# Redesigning a minibinder against an ABM domain-containing protein

The target is an ABM domain-containing protein from Pseudomonadota.

Target sequence: MWAVTRSIKFQNKLAKEAIINALKSRSKDMFQDGDMIIRAFTNVTENSIEIFHLFKNKEYVNKQRAGWTNQFWQDIREMGGTVSFTEGECEVEYSPRIDLKDFSKIE

Starting binder: SVSEEEKEELKKRYDELSKLAEEGKLNKKQRADYYTIAIYLASSGSLKGFSYKKFIELIKKNE

Structure prediction before any mutation:
């Protein structure tokens, strides 16, 4: 698995909310076509966020970077924000108290 | 859960900044504000007929 963590600082709360809304509006495409397994949003401060993405493999991440996702990061900069990221191969451990099939659907 | 007054103030500000943008008169702060408000309103479904492509073209006139 491959993880990408993005650290974003916004000039104001409105910019933060605008970007979160825009990311969430594309969630179905990201899970279906983007091979995204997990996305987690960490509210670090009122004007900053850390976004963890877990993907099936690195090839899918590289394909998306060559495509449409660069505009999102430019939008953040146009709003006066900053973006940085870290990435790498990800080995995942699970709590024995969590049934992972409950993350995929509720029935 | 949605304040109509807050949205109306943002729409009013959006219209003001749009006029300045059409004239190429946005300063750096106004340009950042315009970008932020436009993306917020568009992503929350509050702008009818919003074209992201046309918005980006308009913003480039104000660089």
């Amino acid at each position: 698995m491959w993880a990408v963590t993005r650290s974003i600082k916004f000039q104001n709360k409105l910019a933060k909310e605008a970007i979160i809304n825009a990311l969430k509006s594309r969630s179905k495409d990201m899970f279906q076509d983007g091979d995204m397994i997990i996305r987690a949003f960490t509210n670090v401060t009122e004007n900053s966020i850390e976004i963890f993405h877990l993907f099936k493999n690195k090839e899918y991440v590289n394909k998306q970077r060559a495509g449409w996702t660069n505009q999102f990061w430019q939008d953040i900069r146009e709003m006066g924000g900053t973006v940085s990221f870290t990435e790498g191969e990800c080995e995942v451990e699970y709590s024995p108290r969590i049934d992972l099939k409950d993350f995929s659907k509720i029935e | 859960s949605v304040s109509e007054e807050e949205k109306e103030e943002l729409k009013k500000r959006y219209d003001e900044l749009s006029k300045l943008a059409e004239e190429g008169k946005l300063n750096k702060k106004q340009r950042a504000d315009y970008y932020t408000i436009a993306i917020y309103l568009a992503s929350s479904g509050s702008l009818k007929g919003f074209s992201y492509k046309k918005f980006i073209e308009l913003i480039k006139k104000n660089e």

Every structure and every shift in binding described here comes from prediction, not experiment.

## Y to F at position 35, E to Q at position 63

What happens when the binder sheds a hydroxyl on helix 2 and an acid at its tail? The mutant ranks worse and cannot be placed reliably. Y35 hydrogen-bonds to target D75, which phenylalanine cannot do. That loss may outweigh removing E63's negative charge from beside target E78, though the two effects cannot be separated.

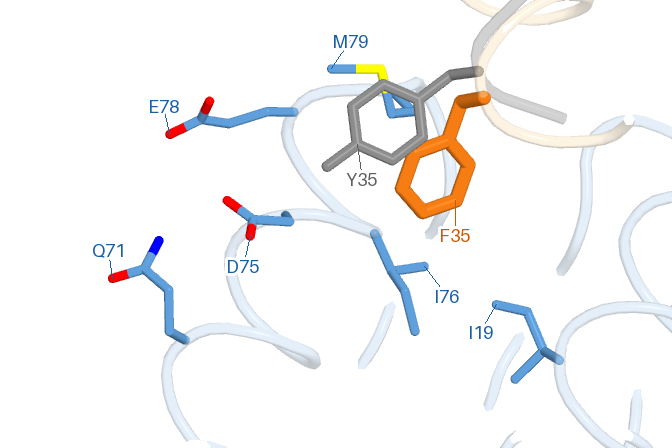
Y to F at position 35 near target D75, E78 and M79, with the old side chain gray, the new one orange and target residues blue. Only one of the repeated predictions is pictured each time, with dashes for its possible hydrogen bonds; only those that persist from model to model count as bonds in the text.

## Y to N at position 35

Can a small amide stand in for the ring? This mutant ranks far worse, and its placement is uncertain. Y35 also lies against target D75, E78 and M79, a surface asparagine is probably too small and polar to cover.

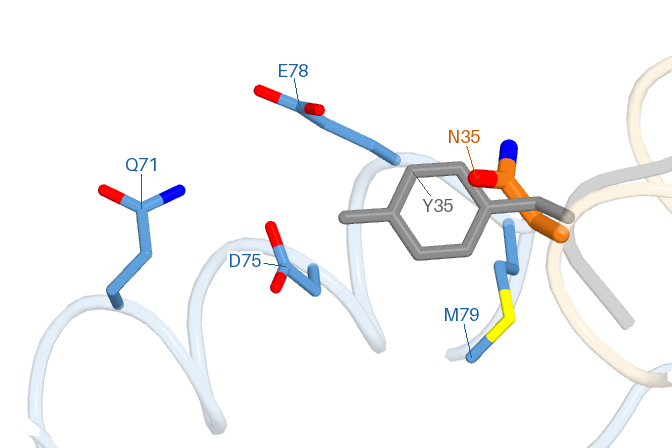
Y to N at position 35, near target D75, E78 and M79.

## Y to R at position 35, Y to K at position 40

How do positive charges fare on helix 2? They are predicted to destabilize the complex greatly, leaving no dependable arrangement. Y35 borders target D75 and E78, and Y40 rests on target L14, E17 and A18. Despite those acids, flexible charged chains seem poor substitutes for both rings.

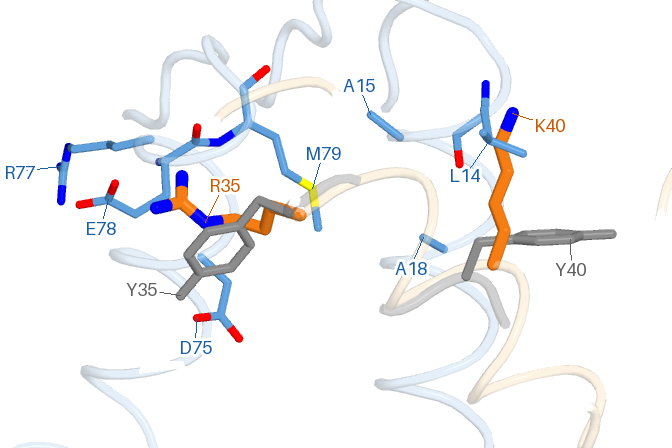
Y to R at 35 and Y to K at 40, overlaid on the earlier pose near target L14, A18, D75 and E78.

## K to Q at position 7, Y to H at position 52, K to H at position 60

What comes of one change in helix 1 and two in helix 3? The mutant ranks better and becomes the incumbent, the best design so far. H52 keeps tyrosine's contact with target Q71 and hydrogen bond to D75, while positions 7 and 60 make no lasting contact. Binder Y35 loses its bond to D75 and its contact with M79, so the contacts do not explain the gain.

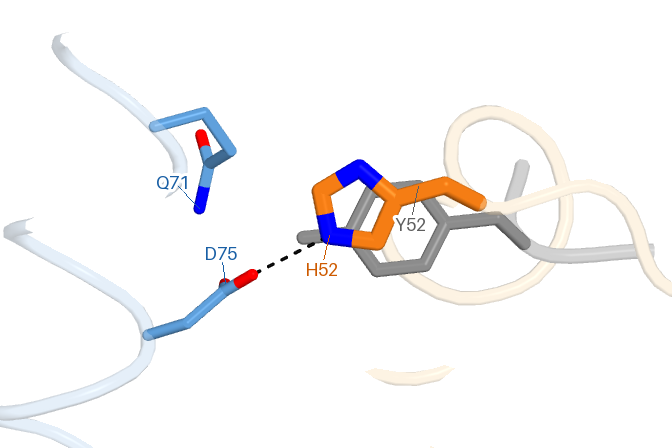
Y to H at position 52, near target Q71 and D75.

## S to E at position 1, H to F at position 52

What about an acidic first residue and a nonpolar ring on helix 3? The pair ranks worse. Position 1 still bonds to target E17 through its backbone. F52 touches target Q71 but cannot hydrogen-bond to D75, a plausible cost. Binder I56 also leaves Q71, although Y35 recovers both lost interactions.

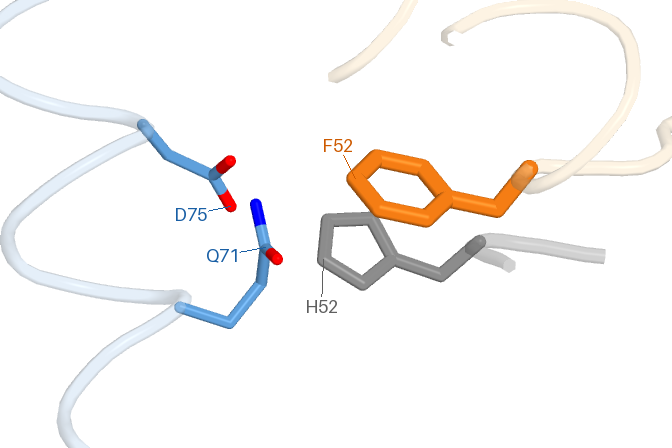
H to F at position 52, near target Q71 and D75.

## Y to F at position 35, I to L at position 56

How does F35 do with a different partner change? The mutant is predicted to stabilize the complex and becomes the incumbent. F35 lies against target D75 and E78 as tyrosine does, and L56 keeps the contact with target Q71. Unlike in the starting design, Y35 has no hydrogen bond to lose, so its hydroxyl may be expendable. Either change could supply the gain.

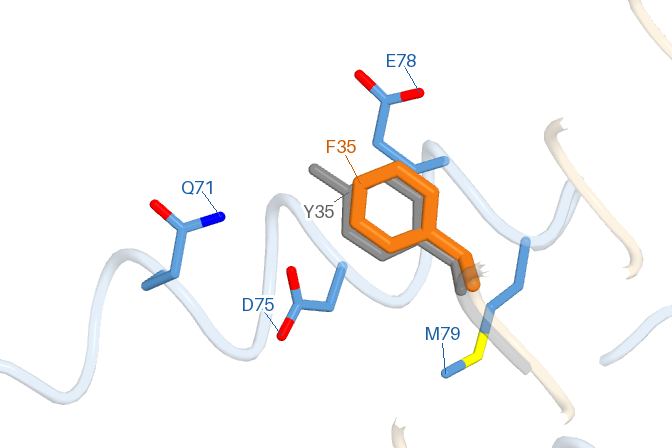
Y to F at position 35, near target D75, E78 and M79.

## S to I at position 1, F to L at position 35, Y to R at position 40

Can leucine and arginine replace helix 2's rings while the first residue turns nonpolar? The result ranks far worse, with no trustworthy placement. S1's backbone bond to target E17 needs no particular side chain, so suspicion falls on losing the flat surfaces that cover target D75 and E78, and L14 and A18.

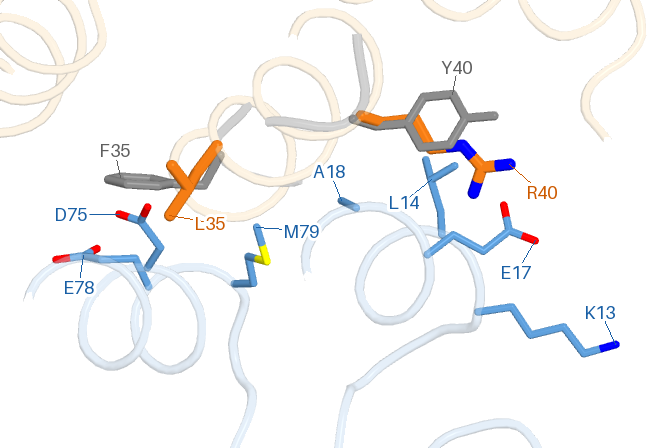
Y to R at 40 and F to L at 35, overlaid on the earlier pose near target L14, E17, D75 and E78.

## E to P at position 4, E to A at position 23

Do two acids on helix 1 matter? The ranking barely moves, and the incumbent stays. Neither position holds a contact with the target, before or after.

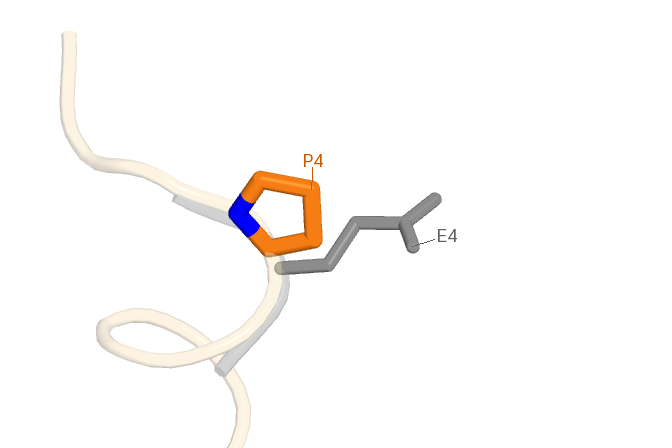
E to P at position 4, with no target residue close enough to draw.

## S to A at position 46, I to A at position 59

What do alanines do in a loop and in helix 3? This mutant ranks better and takes over as incumbent. Neither site engages the target consistently, so contacts offer no explanation. An effect on the binder's own fold is possible.

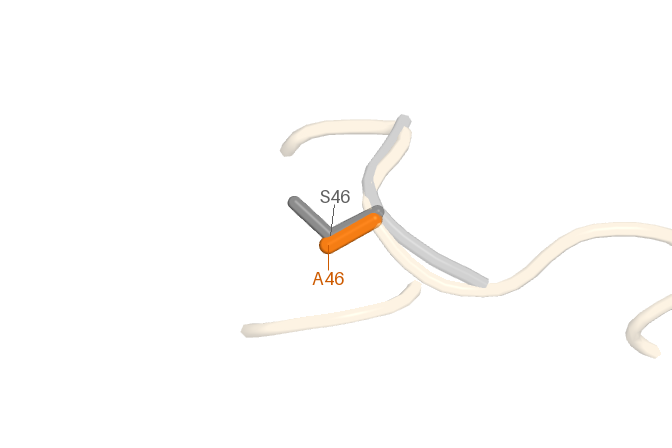
S to A at position 46, with no target residue close enough to draw.

## L to K at position 10, F to T at position 35, H to K at position 60

How does one change in each helix play out? A large destabilization is predicted, and the binder's placement becomes doubtful. Three interactions are at stake: L10 against target L14, F35 against target D75 and E78, and a hydrogen bond H60 by now makes to E78. Lysine suits a nonpolar patch poorly and threonine covers little, so several losses may add up.

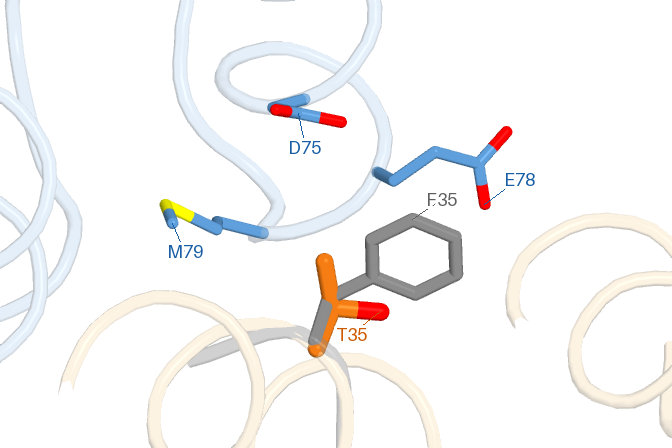
F to T at position 35, near target D75, E78 and M79.

## I to L at position 39, L to Y at position 56

What follows from reshaping a helix 2 side chain and adding a ring to helix 3? The mutant ranks about level and is not kept. L39 holds target D75 and M79 but loses A18. Y56 trades target Q71 for contacts and hydrogen bonds with Q74 and E78. Binder H52 gains contact with D75, while F35 leaves D75 and S43 leaves target A22. Gains and losses may cancel.

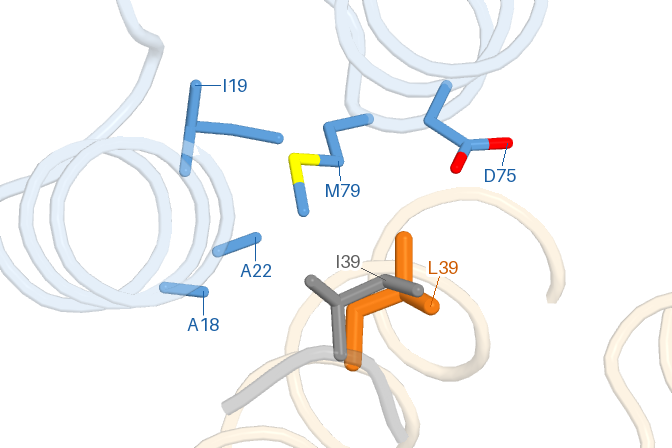
I to L at position 39, near target A18, D75 and M79.

## S to N at position 1, I to E at position 39, Y to I at position 40

What if helix 2 gains an acid and loses a ring, alongside a new first residue? The mutant ranks far worse and lacks a credible bound arrangement. I39 sits against target A18, D75 and M79, where glutamate would likely be partly buried beside another acid. I40 may also cover target L14, E17 and A18 less well than tyrosine.

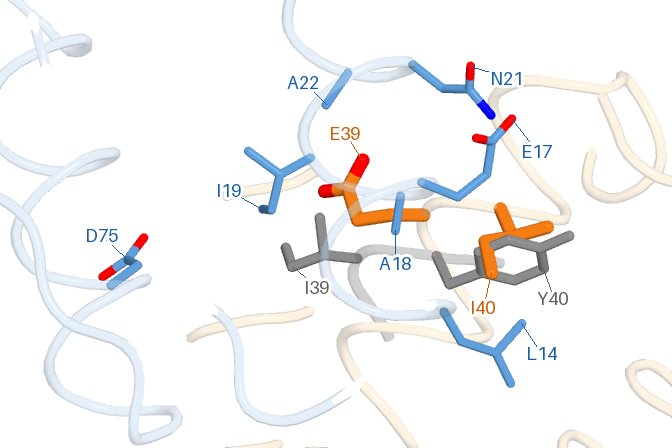
I to E at 39 and Y to I at 40, near target L14, E17, A18 and D75.

## F to S at position 35, L to W at position 56

Can bulk move from helix 2 to helix 3? The exchange ranks worse. S35 touches target E78 and M79 but not D75, and binder A32 loses M79. W56 leaves target Q71 to spread over Q74, D75 and E78, apparently without making up for F35.

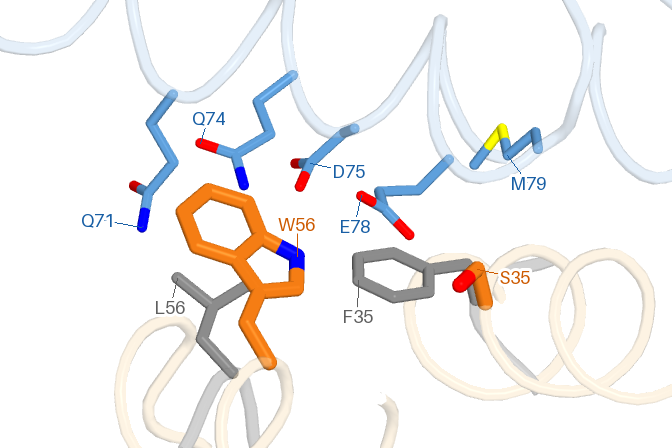
L to W at 56 and F to S at 35, near target Q74, D75, E78 and M79.

## A to I at position 32, F to A at position 35

And if bulk moves one turn along helix 2? That is predicted to destabilize the complex severely. I32 adds target G80 to its contact with M79, but A35 meets E78 and M79 without reaching D75. Binder L56 loses target Q71, and binder E63 comes near the similarly negative E78. Again, the missing ring is a likely cause.

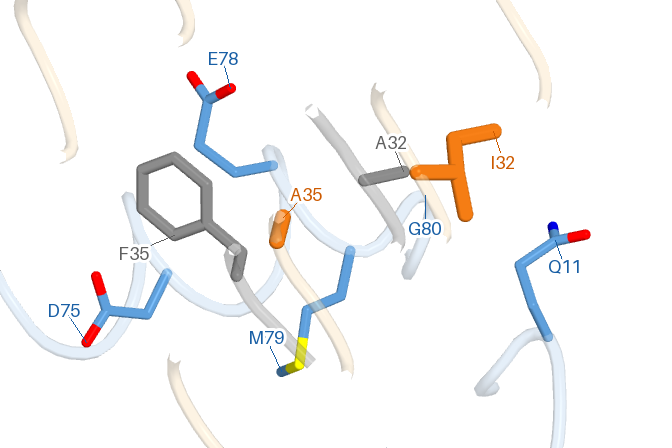
F to A at 35 and A to I at 32, near target D75, E78, M79 and G80.

## F to N at position 35, H to R at position 52

How do an amide and a long basic chain serve in place of two rings? They rank far worse, and the complex cannot be modelled with confidence. Arginine could in principle pair with target D75, H52's hydrogen-bond partner. But N35 alone is already very costly in the starting design, so this says little about R52.

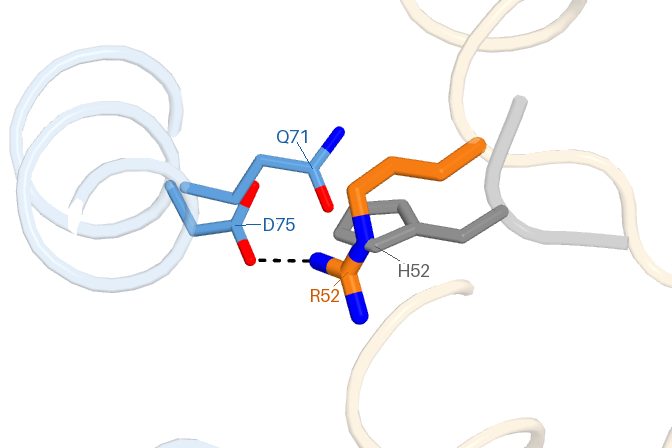
H to R at position 52, near target Q71 and D75.

## L to V at position 56

What does a shorter side chain do on helix 3? It is predicted to stabilize the complex, giving a new incumbent. V56 gives up leucine's contact with target Q71, while binder H52 gains a hydrogen bond to Q71 and closer contact with D75. Valine may leave histidine room to settle.

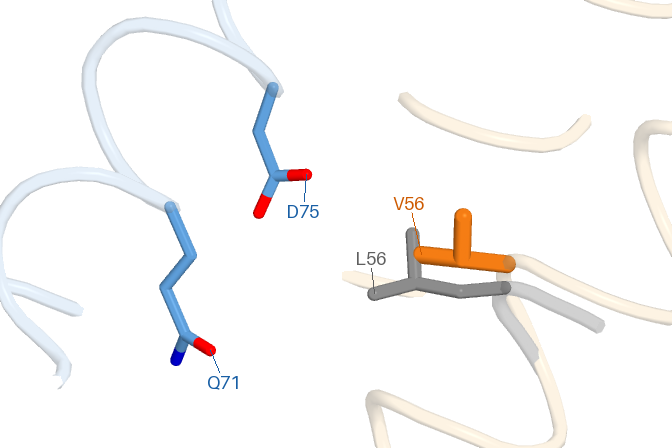
L to V at position 56, near target Q71 and D75.

## E to K at position 22, K to E at position 54

Does swapping charges between helices 1 and 3 matter? The ranking is essentially unchanged, and the incumbent stands. Neither site maintains a target contact. Binder H52 loses its bond to target Q71, so that bond alone may not explain valine's benefit.

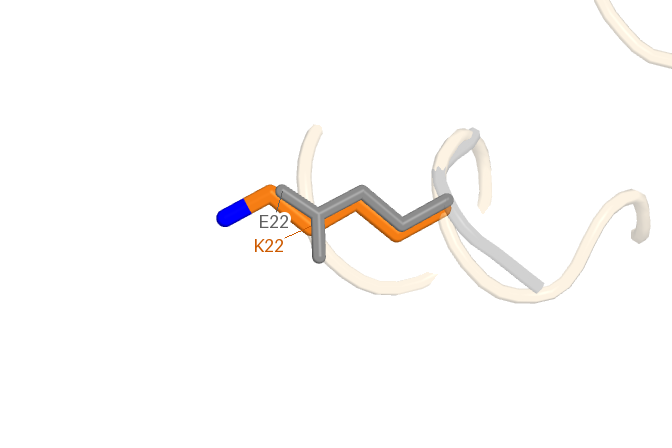
E to K at position 22, with no target residue close enough to draw.

## What the predictions favor

The best design carries Q7, F35, A46, H52, V56, A59 and H60. It ranks far better than the start, with a confidently predicted interface.

Final binder: SVSEEEQEELKKRYDELSKLAEEGKLNKKQRADYFTIAIYLASSGALKGFSHKKFVELAHKNE

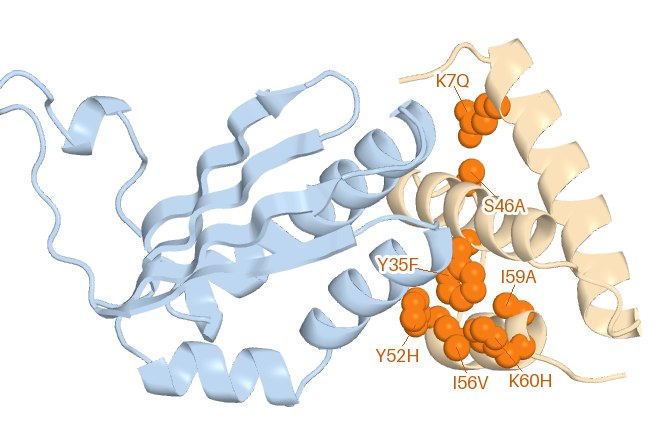
The final complex, with the target pale blue, the binder pale orange and side chains that differ from the start as orange spheres.

The predictions favor a largely nonpolar face on the binder's helix 2. Position 35 calls for an aromatic ring against target D75 and E78, with I39 over target A18, D75 and M79, and Y40 over L14, E17 and A18. Binder L10, A32, T36 and S43 complete the surface.

Helix 3 appears to need well-placed hydrogen bonds: H52 to target D75 and Q71, and H60 to E78. Compact valine is favored at 56, where mutants with large rings add contacts without ranking better.

Above all, the predictions argue against losing the ring at 35, since every such mutant ranks worse. Charges at 10, 39 or 40 and a nonpolar ring at 52 also look unfavorable, though these are tested only alongside other changes.